Designing a nanobody against a Bacteroidales RNA-binding protein

The target is an RNA-binding protein from Bacteroidales, or possibly one domain of it, with this sequence: MDRINARKISDVLKEFLRENKLDRKFKERELMESWEEMVGRTINRSTKKIYIRERKLFVVLSSSVVRNELHMLKEEIVRKLNEKIGEEIITELVLK

The binder is a nanobody that starts as: EVQLVESGGGLVQAGGSLRLSCVASGITISSDYMAWYRQPPGNERDWVATIFNDTEYYADSVKGRFTVSRDNAKNTLYLQMNSLEPEDTATYYCWDLDSQIWGQGTLVTVSS

The predicted pose of the binder on its target:
Amino acid sequence: MDRINARKISDVLKEFLRENKLDRKFKERELMESWEEMVGRTINRSTKKIYIRERKLFVVLSSSVVRNELHMLKEEIVRKLNEKIGEEIITELVLK
Amino acid sequence: EVQLVESGGGLVQAGGSLRLSCVASGITISSDYMAWYRQPPGNERDWVATIFNDTEYYADSVKGRFTVSRDNAKNTLYLQMNSLEPEDTATYYCWDLDSQIWGQGTLVTVSS
Repeated sequence: MDRINARKISDVLKEFLRENKLDRKFKERELMESWEEMVGRTINRSTKKIYIRERKLFVVLSSSVVRNELHMLKEEIVRKLNEKIGEEIITELVLK
Repeated sequence: EVQLVESGGGLVQAGGSLRLSCVASGITISSDYMAWYRQPPGNERDWVATIFNDTEYYADSVKGRFTVSRDNAKNTLYLQMNSLEPEDTATYYCWDLDSQIWGQGTLVTVSS
């Protein structure tokens, strides 16, 4: 296989990986939007920040009452959020 | 004034069923987060079930036997309890997250 063909294969692979990274970032955004729809007004009002890092959904809450309630639901929330997206985007919910 | 009033408790034999109601006044039950808790005699209050933006969540001990639901037209939260066991004996409380109000409780006694 000549150098021209090897270089073209490398370029296609790089573009594929870039597209998959963007697709994952889009799905992460969609999952965070699904959180906002799922939790409703009261909990959204207590949410200071939401982000995903290393497959963990971080939710920073201003209310300890809300944090304690959601703590009991953590595993089910993770499952339901991933189900809505159709794949396992996150493995854990971290309530701060 | 906001109030939650539970009803439907009573004495029932093991294997039986009861339906608890929690009627809200002074608020609209369109609150996104409401829950049922129970306090067994001489013990701490334990979480039972939550209805959260039309999604139902259950403690492992009641999963498959209890169903939480609500009727916004009647401003009422329900807990359908099936296949009751003596360990389900407790005072059952309704909880609303937005107002942070507890009901007064309704006693459920399950005899063997």

The site is mostly helical, drawing on target residues E36 to I43 and V65 to K80. Numbering is sequential along each chain, with no antibody scheme. However plausible, all structures and binding effects here are computed rather than measured. Each mutant is made from, and compared with, the best design so far: the baseline.

In CDR2, the binder's Y57 rests against target L73, E76 and K80. In which direction does Y57F push predicted binding? Upward, and it joins the baseline. The ring keeps those neighbours and adds I77, so shedding the hydroxyl probably suits this largely nonpolar patch.

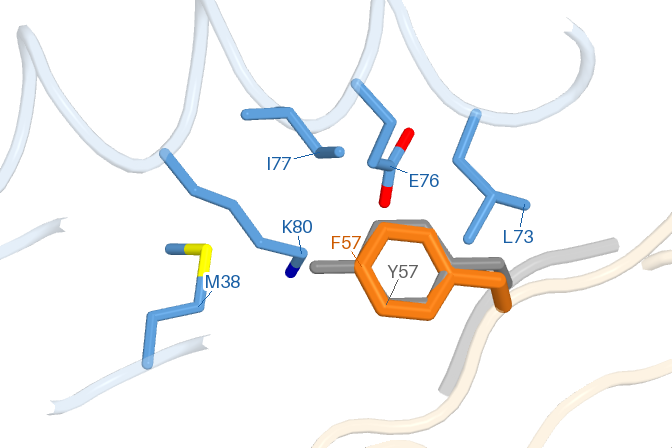
Y57F, with the old side chain gray, the new one orange, and target M38, L73, E76, I77 and K80 blue. Each close-up shows one of several predicted models, with close polar atoms joined by dashes; the text follows the consensus of the predictions, so the two can differ.

Q100, in CDR3, touches target V65. Is binding better after Q100V, or not? It is predicted to be worse. Valine makes no steady target contact, perhaps because it is too short.

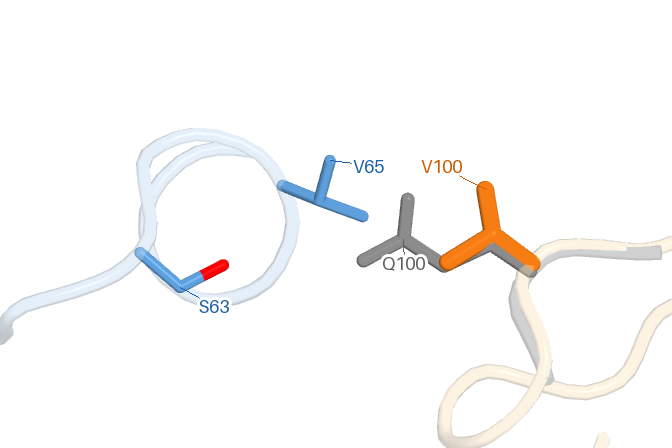
Q100V beside target S63 and V65.

The binder's D98 hydrogen-bonds to target T42 and forms a salt bridge with R45, while Q100 touches V65. How does D98N with Q100F compare with the baseline? It probably underperforms. N98 makes only a hydrogen bond to R45, and F100 still meets V65. Either change could be responsible.

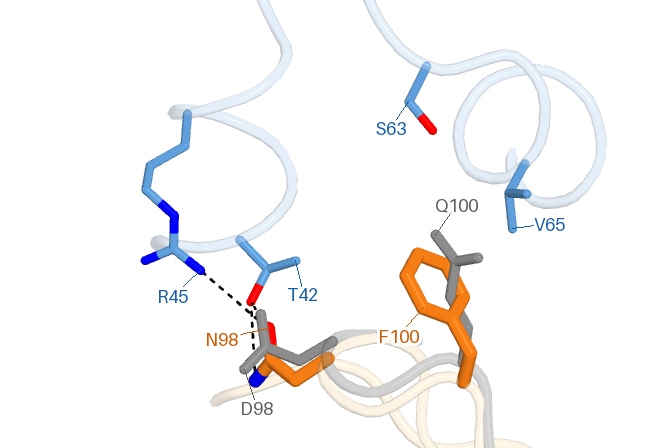
D98N and Q100F with target T42, R45, S63 and V65.

F57 covers target L73, E76, I77 and K80, and CDR3's L97 nestles against T42, I43 and V66. Would F57I with L97R make a stronger or weaker binder? Far weaker, by prediction, with no reliable bound arrangement. A charge in leucine's nonpolar niche may be costly, though the ring is lost too.

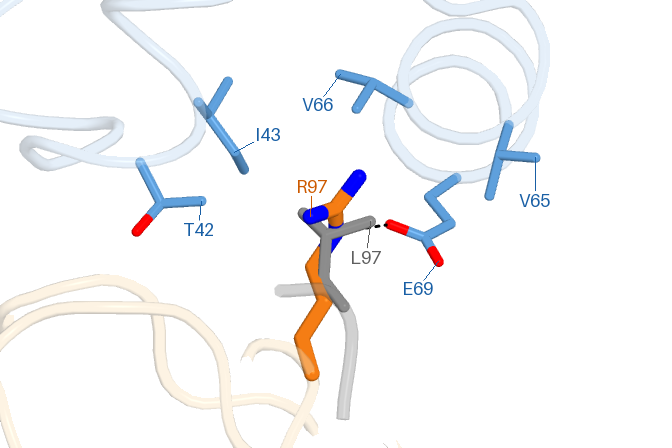
L97R among target T42, I43, V65, V66 and E69.

In CDR1, Y33 hydrogen-bonds to target E69 and touches L73; in CDR2, N53 bonds to the target backbone at E37 and M38. True or false: Y33H with N53K would favor binding? False; the pair is predicted to disfavor it. H33 keeps E69 but loses L73, and K53 only grazes E37. Both losses may matter.

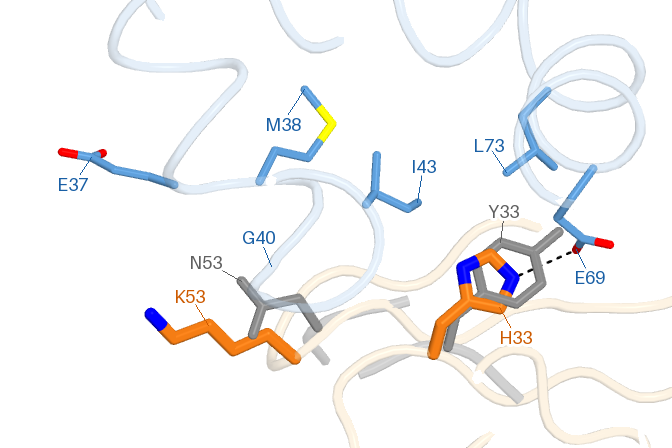
Y33H and N53K with target E37, M38, E69 and L73.

Y33 holds target E69 and L73, and F57 lies along the helix from L73 to K80. Which way does Y33V with F57N push predicted binding? Sharply downward. No convincing complex emerges, plausibly because two rings around L73 disappear together.

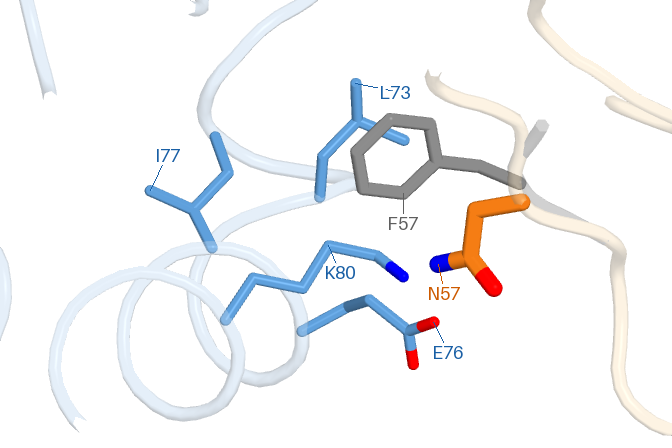
F57N, laid onto the earlier design's pose, with target L73, E76, I77 and K80.

Take N53 alone, with its bonds to the backbone of target E37 and M38. Is binding better after N53L? No, the prediction is worse. Leucine touches M38, V39 and G40, but its side chain cannot hydrogen-bond, and the packing apparently fails to compensate.

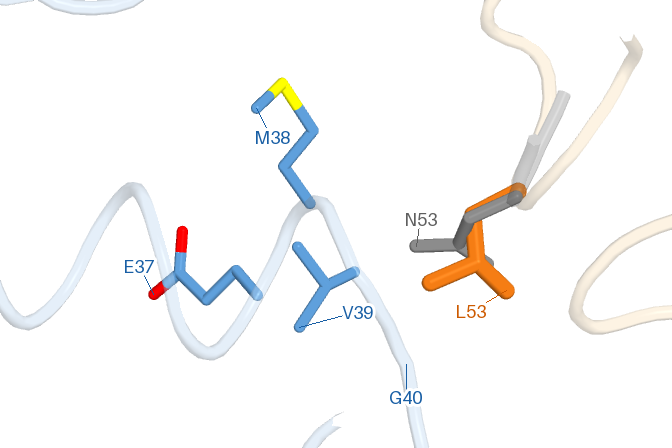
N53L beside target E37, M38, V39 and G40.

S30, in CDR1, only brushes target R41. How does S30E measure up? It probably matches the baseline. Glutamate gains a salt bridge and a backbone hydrogen bond with R41, but water may compete for such partners and cancel the benefit.

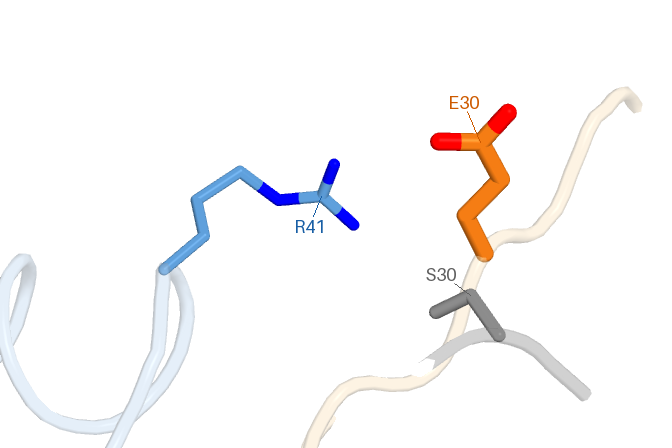
S30E beside target R41.

T55, in CDR2, leans on target K80. Would you call the T55K mutant stronger or weaker? Weaker, as modelled. The contact remains, but it now brings positive charges together, which likely repel.

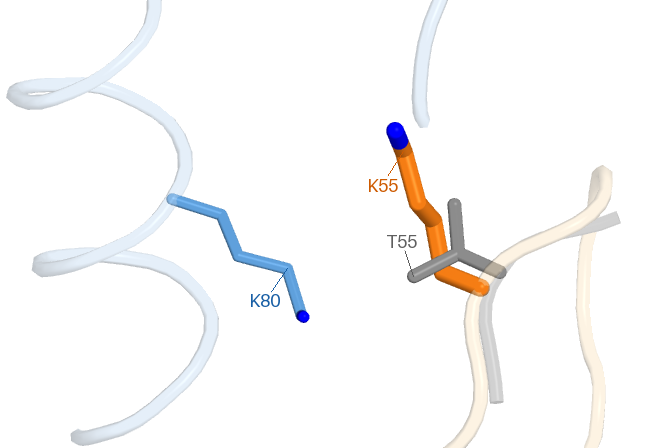
T55K beside target K80.

T55 touches target K80, and D98 bonds to target T42 and R45. True or false: T55N with D98A would favor binding? True, by prediction, and both enter the baseline. N55 shifts to M38, while A98 touches T42 without the hydrogen bond or salt bridge. Those bonds seem dispensable here, though neither change can be credited alone.

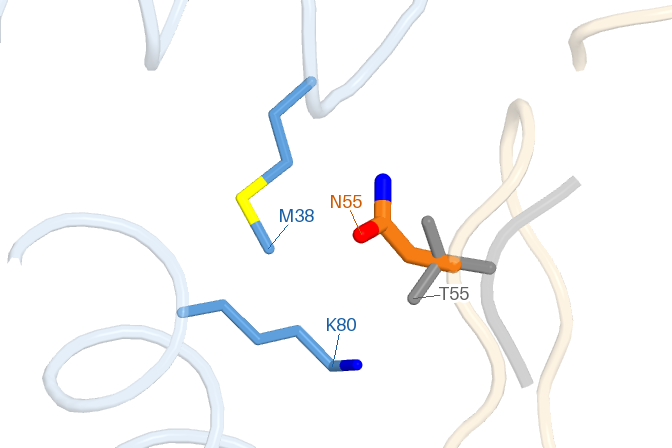
T55N with target M38 and K80.

S31, in CDR1, scarcely reaches target G40 and R41. Where does S31A push predicted binding? Nowhere much, and the baseline stays. Alanine has no lasting target contact, suggesting a peripheral position.

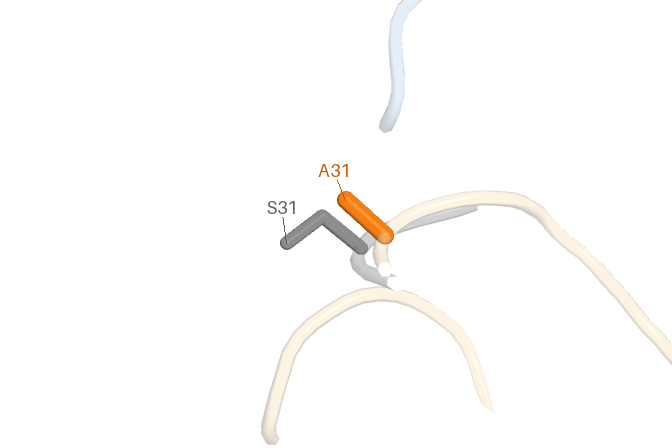
S31A, with no target residue close enough to draw.

CDR2's F52 contacts target M38, V39 and L73, and CDR3's W95 covers V65 and E69. Is binding better after F52K with W95F, or not? It is predicted to be far worse, with no dependable placement on the target. Burying lysine among nonpolar residues is a likely cost, and the smaller ring at 95 may contribute.

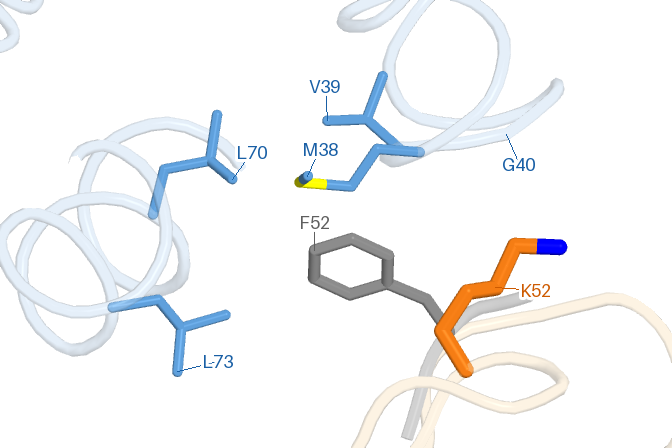
F52K among target M38, V39, G40, L70 and L73.

F57 now touches target M38, L73, E76, I77 and K80. How does F57L fare against the baseline? It probably underperforms. Leucine retains only E76 and K80, suggesting that it takes a ring to reach the nonpolar partners.

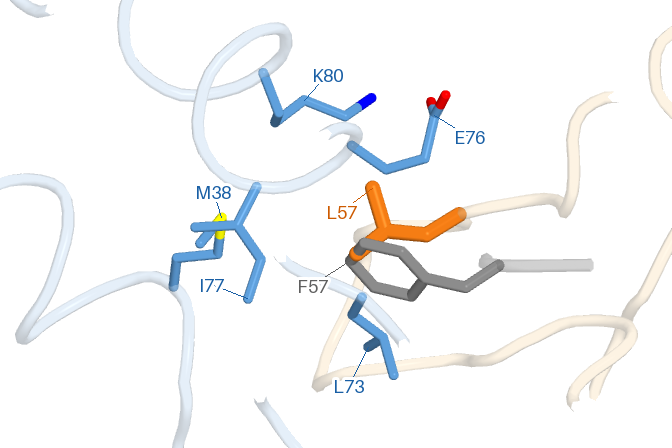
F57L with target M38, L73, E76, I77 and K80.

F52 meets target M38, V39 and L73, while L97 meets target T42, I43 and V66. Is F52G with L97K stronger or weaker? Much weaker in the calculation, which finds no trustworthy complex. Charge at 97 is again a suspect, although glycine might also loosen CDR2.

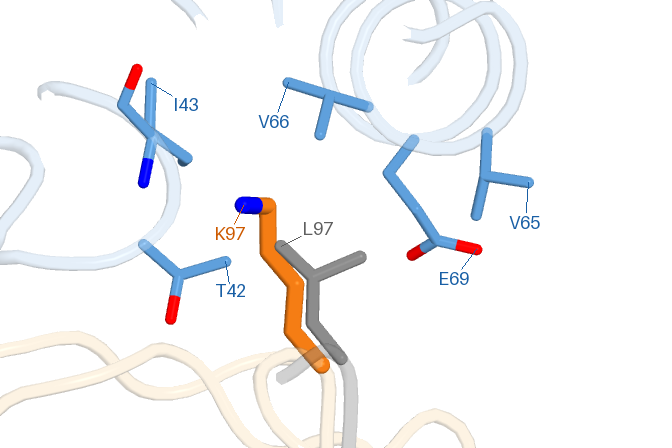
L97K, laid onto the earlier design's pose, with target T42, I43, V65, V66 and E69.

Consider F52 by itself, against target M38, V39 and L73. True or false: F52A would favor binding? True, as computed, and it joins the baseline. Alanine touches only V39, but the binder's N53 and N55 gain hydrogen bonds to the target backbone at E36 and E37, respectively. A smaller side chain may let the loop settle closer.

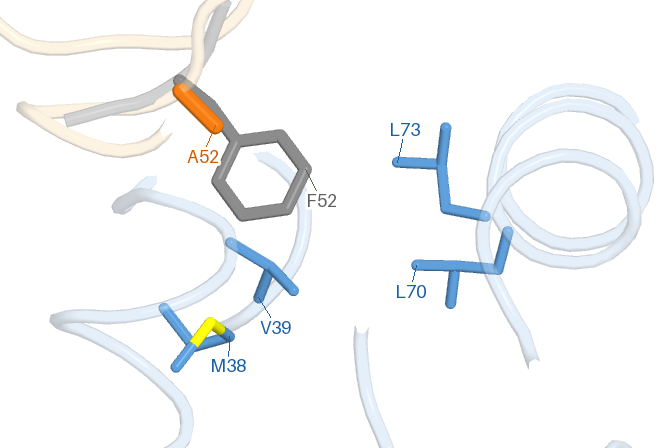
F52A with target M38, V39, L70 and L73.

L97 still sits against target T42, I43 and V66. In which direction does L97F push predicted binding? Steeply downward. The ring keeps those partners and adds V65, but the binder's W95 loses V65, and N55 loses its bond to target M38. Extra bulk probably displaces other parts of the interface.

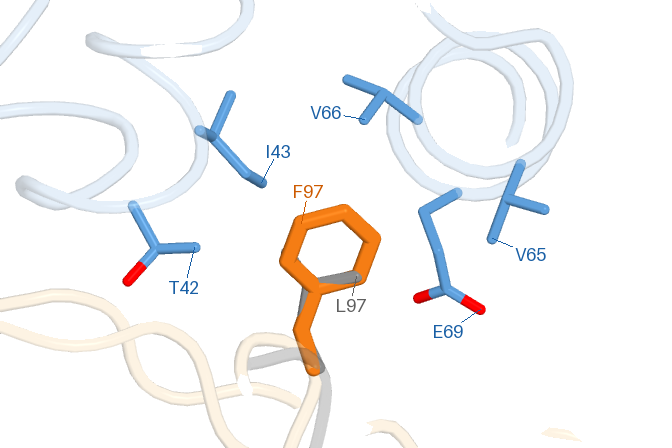
L97F among target T42, I43, V65, V66 and E69.

D32, in CDR1, now hydrogen-bonds to the target backbone at R41 and T42, and to T42's side chain. Is binding better after D32Q? Not better; the prediction is about unchanged, so D32 stays. Glutamine only skims T42, and the contacts do not explain why this costs so little.

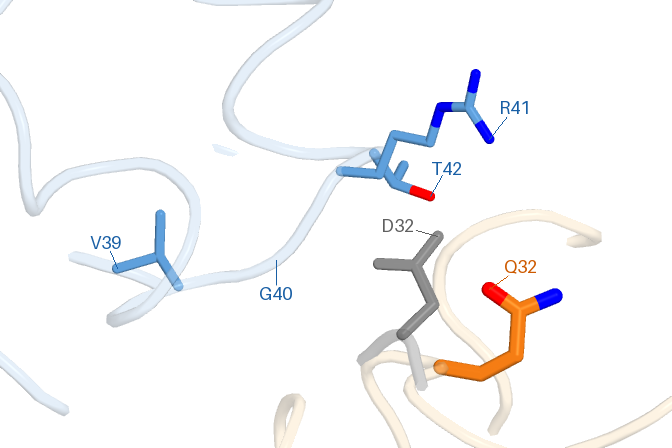
D32Q beside target V39, G40, R41 and T42.

D32 holds target R41 and T42, while Y33 bonds to target E69 and touches I43 and L73. How does D32Y with Y33N compare with the baseline? It probably underperforms by a wide margin. Y32 rests on R41, and N33 reaches I43 and V39's backbone but abandons E69 and L73. Losing the ring at 33 is a plausible cause, though it is not isolated.

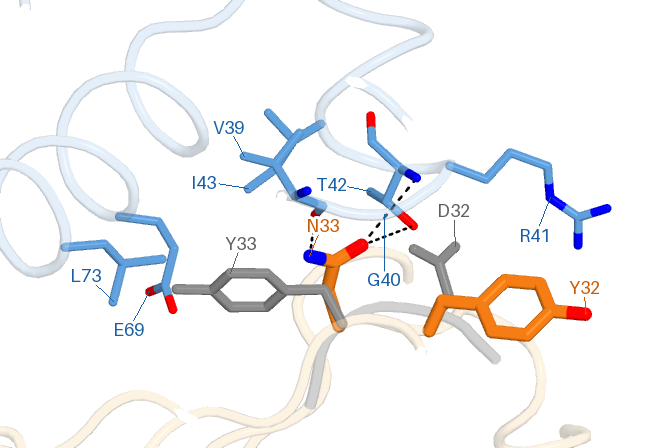
D32Y and Y33N with target V39, R41, T42, I43, E69 and L73.

A98, in CDR3, now hardly meets target T42. Would A98V be stronger or weaker? Neither; predicted binding is comparable, and alanine stays. Valine fits against T42, while the binder's N53 loses its bond to target E36, perhaps an even trade.

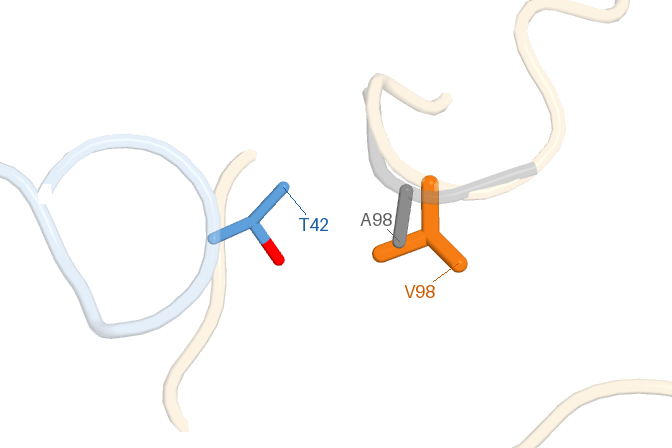
A98V beside target T42.

The best design carries F52A, T55N, Y57F and D98A, and is predicted to bind far better than the start, with a confidently modelled interface: EVQLVESGGGLVQAGGSLRLSCVASGITISSDYMAWYRQPPGNERDWVATIANDNEFYADSVKGRFTVSRDNAKNTLYLQMNSLEPEDTATYYCWDLASQIWGQGTLVTVSS

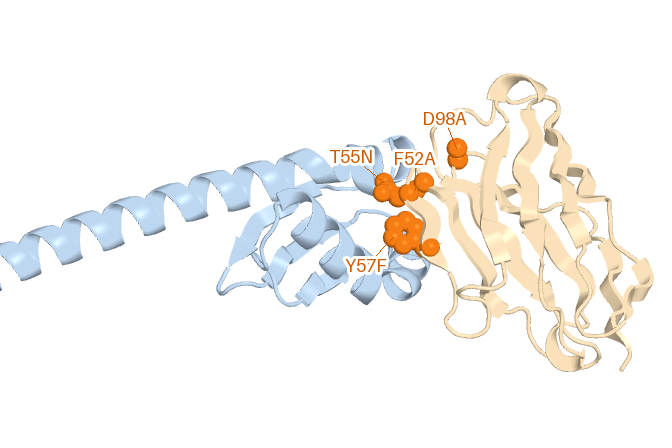
The final complex, with the target pale blue, the binder pale orange and side chains that differ from the start as orange spheres.

So what does this target want? The predictions favor nonpolar cover for its V65 to K80 helix: phenylalanine at binder position 57 and leucine at 97, alongside Y33, W47 and W95. Binder Y33 and Y37 hydrogen-bond to target E69, binder K63 pairs with E76, and glutamine at 100 reaches V65. In CDR2, they favor alanine at 52, with asparagines at 53 and 55 bonding to the target backbone from E36 to M38. Positions 30, 31, 32 and 98 appear more tolerant.

They disfavor phenylalanine at 97, leucine at 53 or 57, lysine at 55 and valine at 100. Positive charge at 52 or 97 and smaller residues at 33 also look risky, although that evidence comes only from paired changes.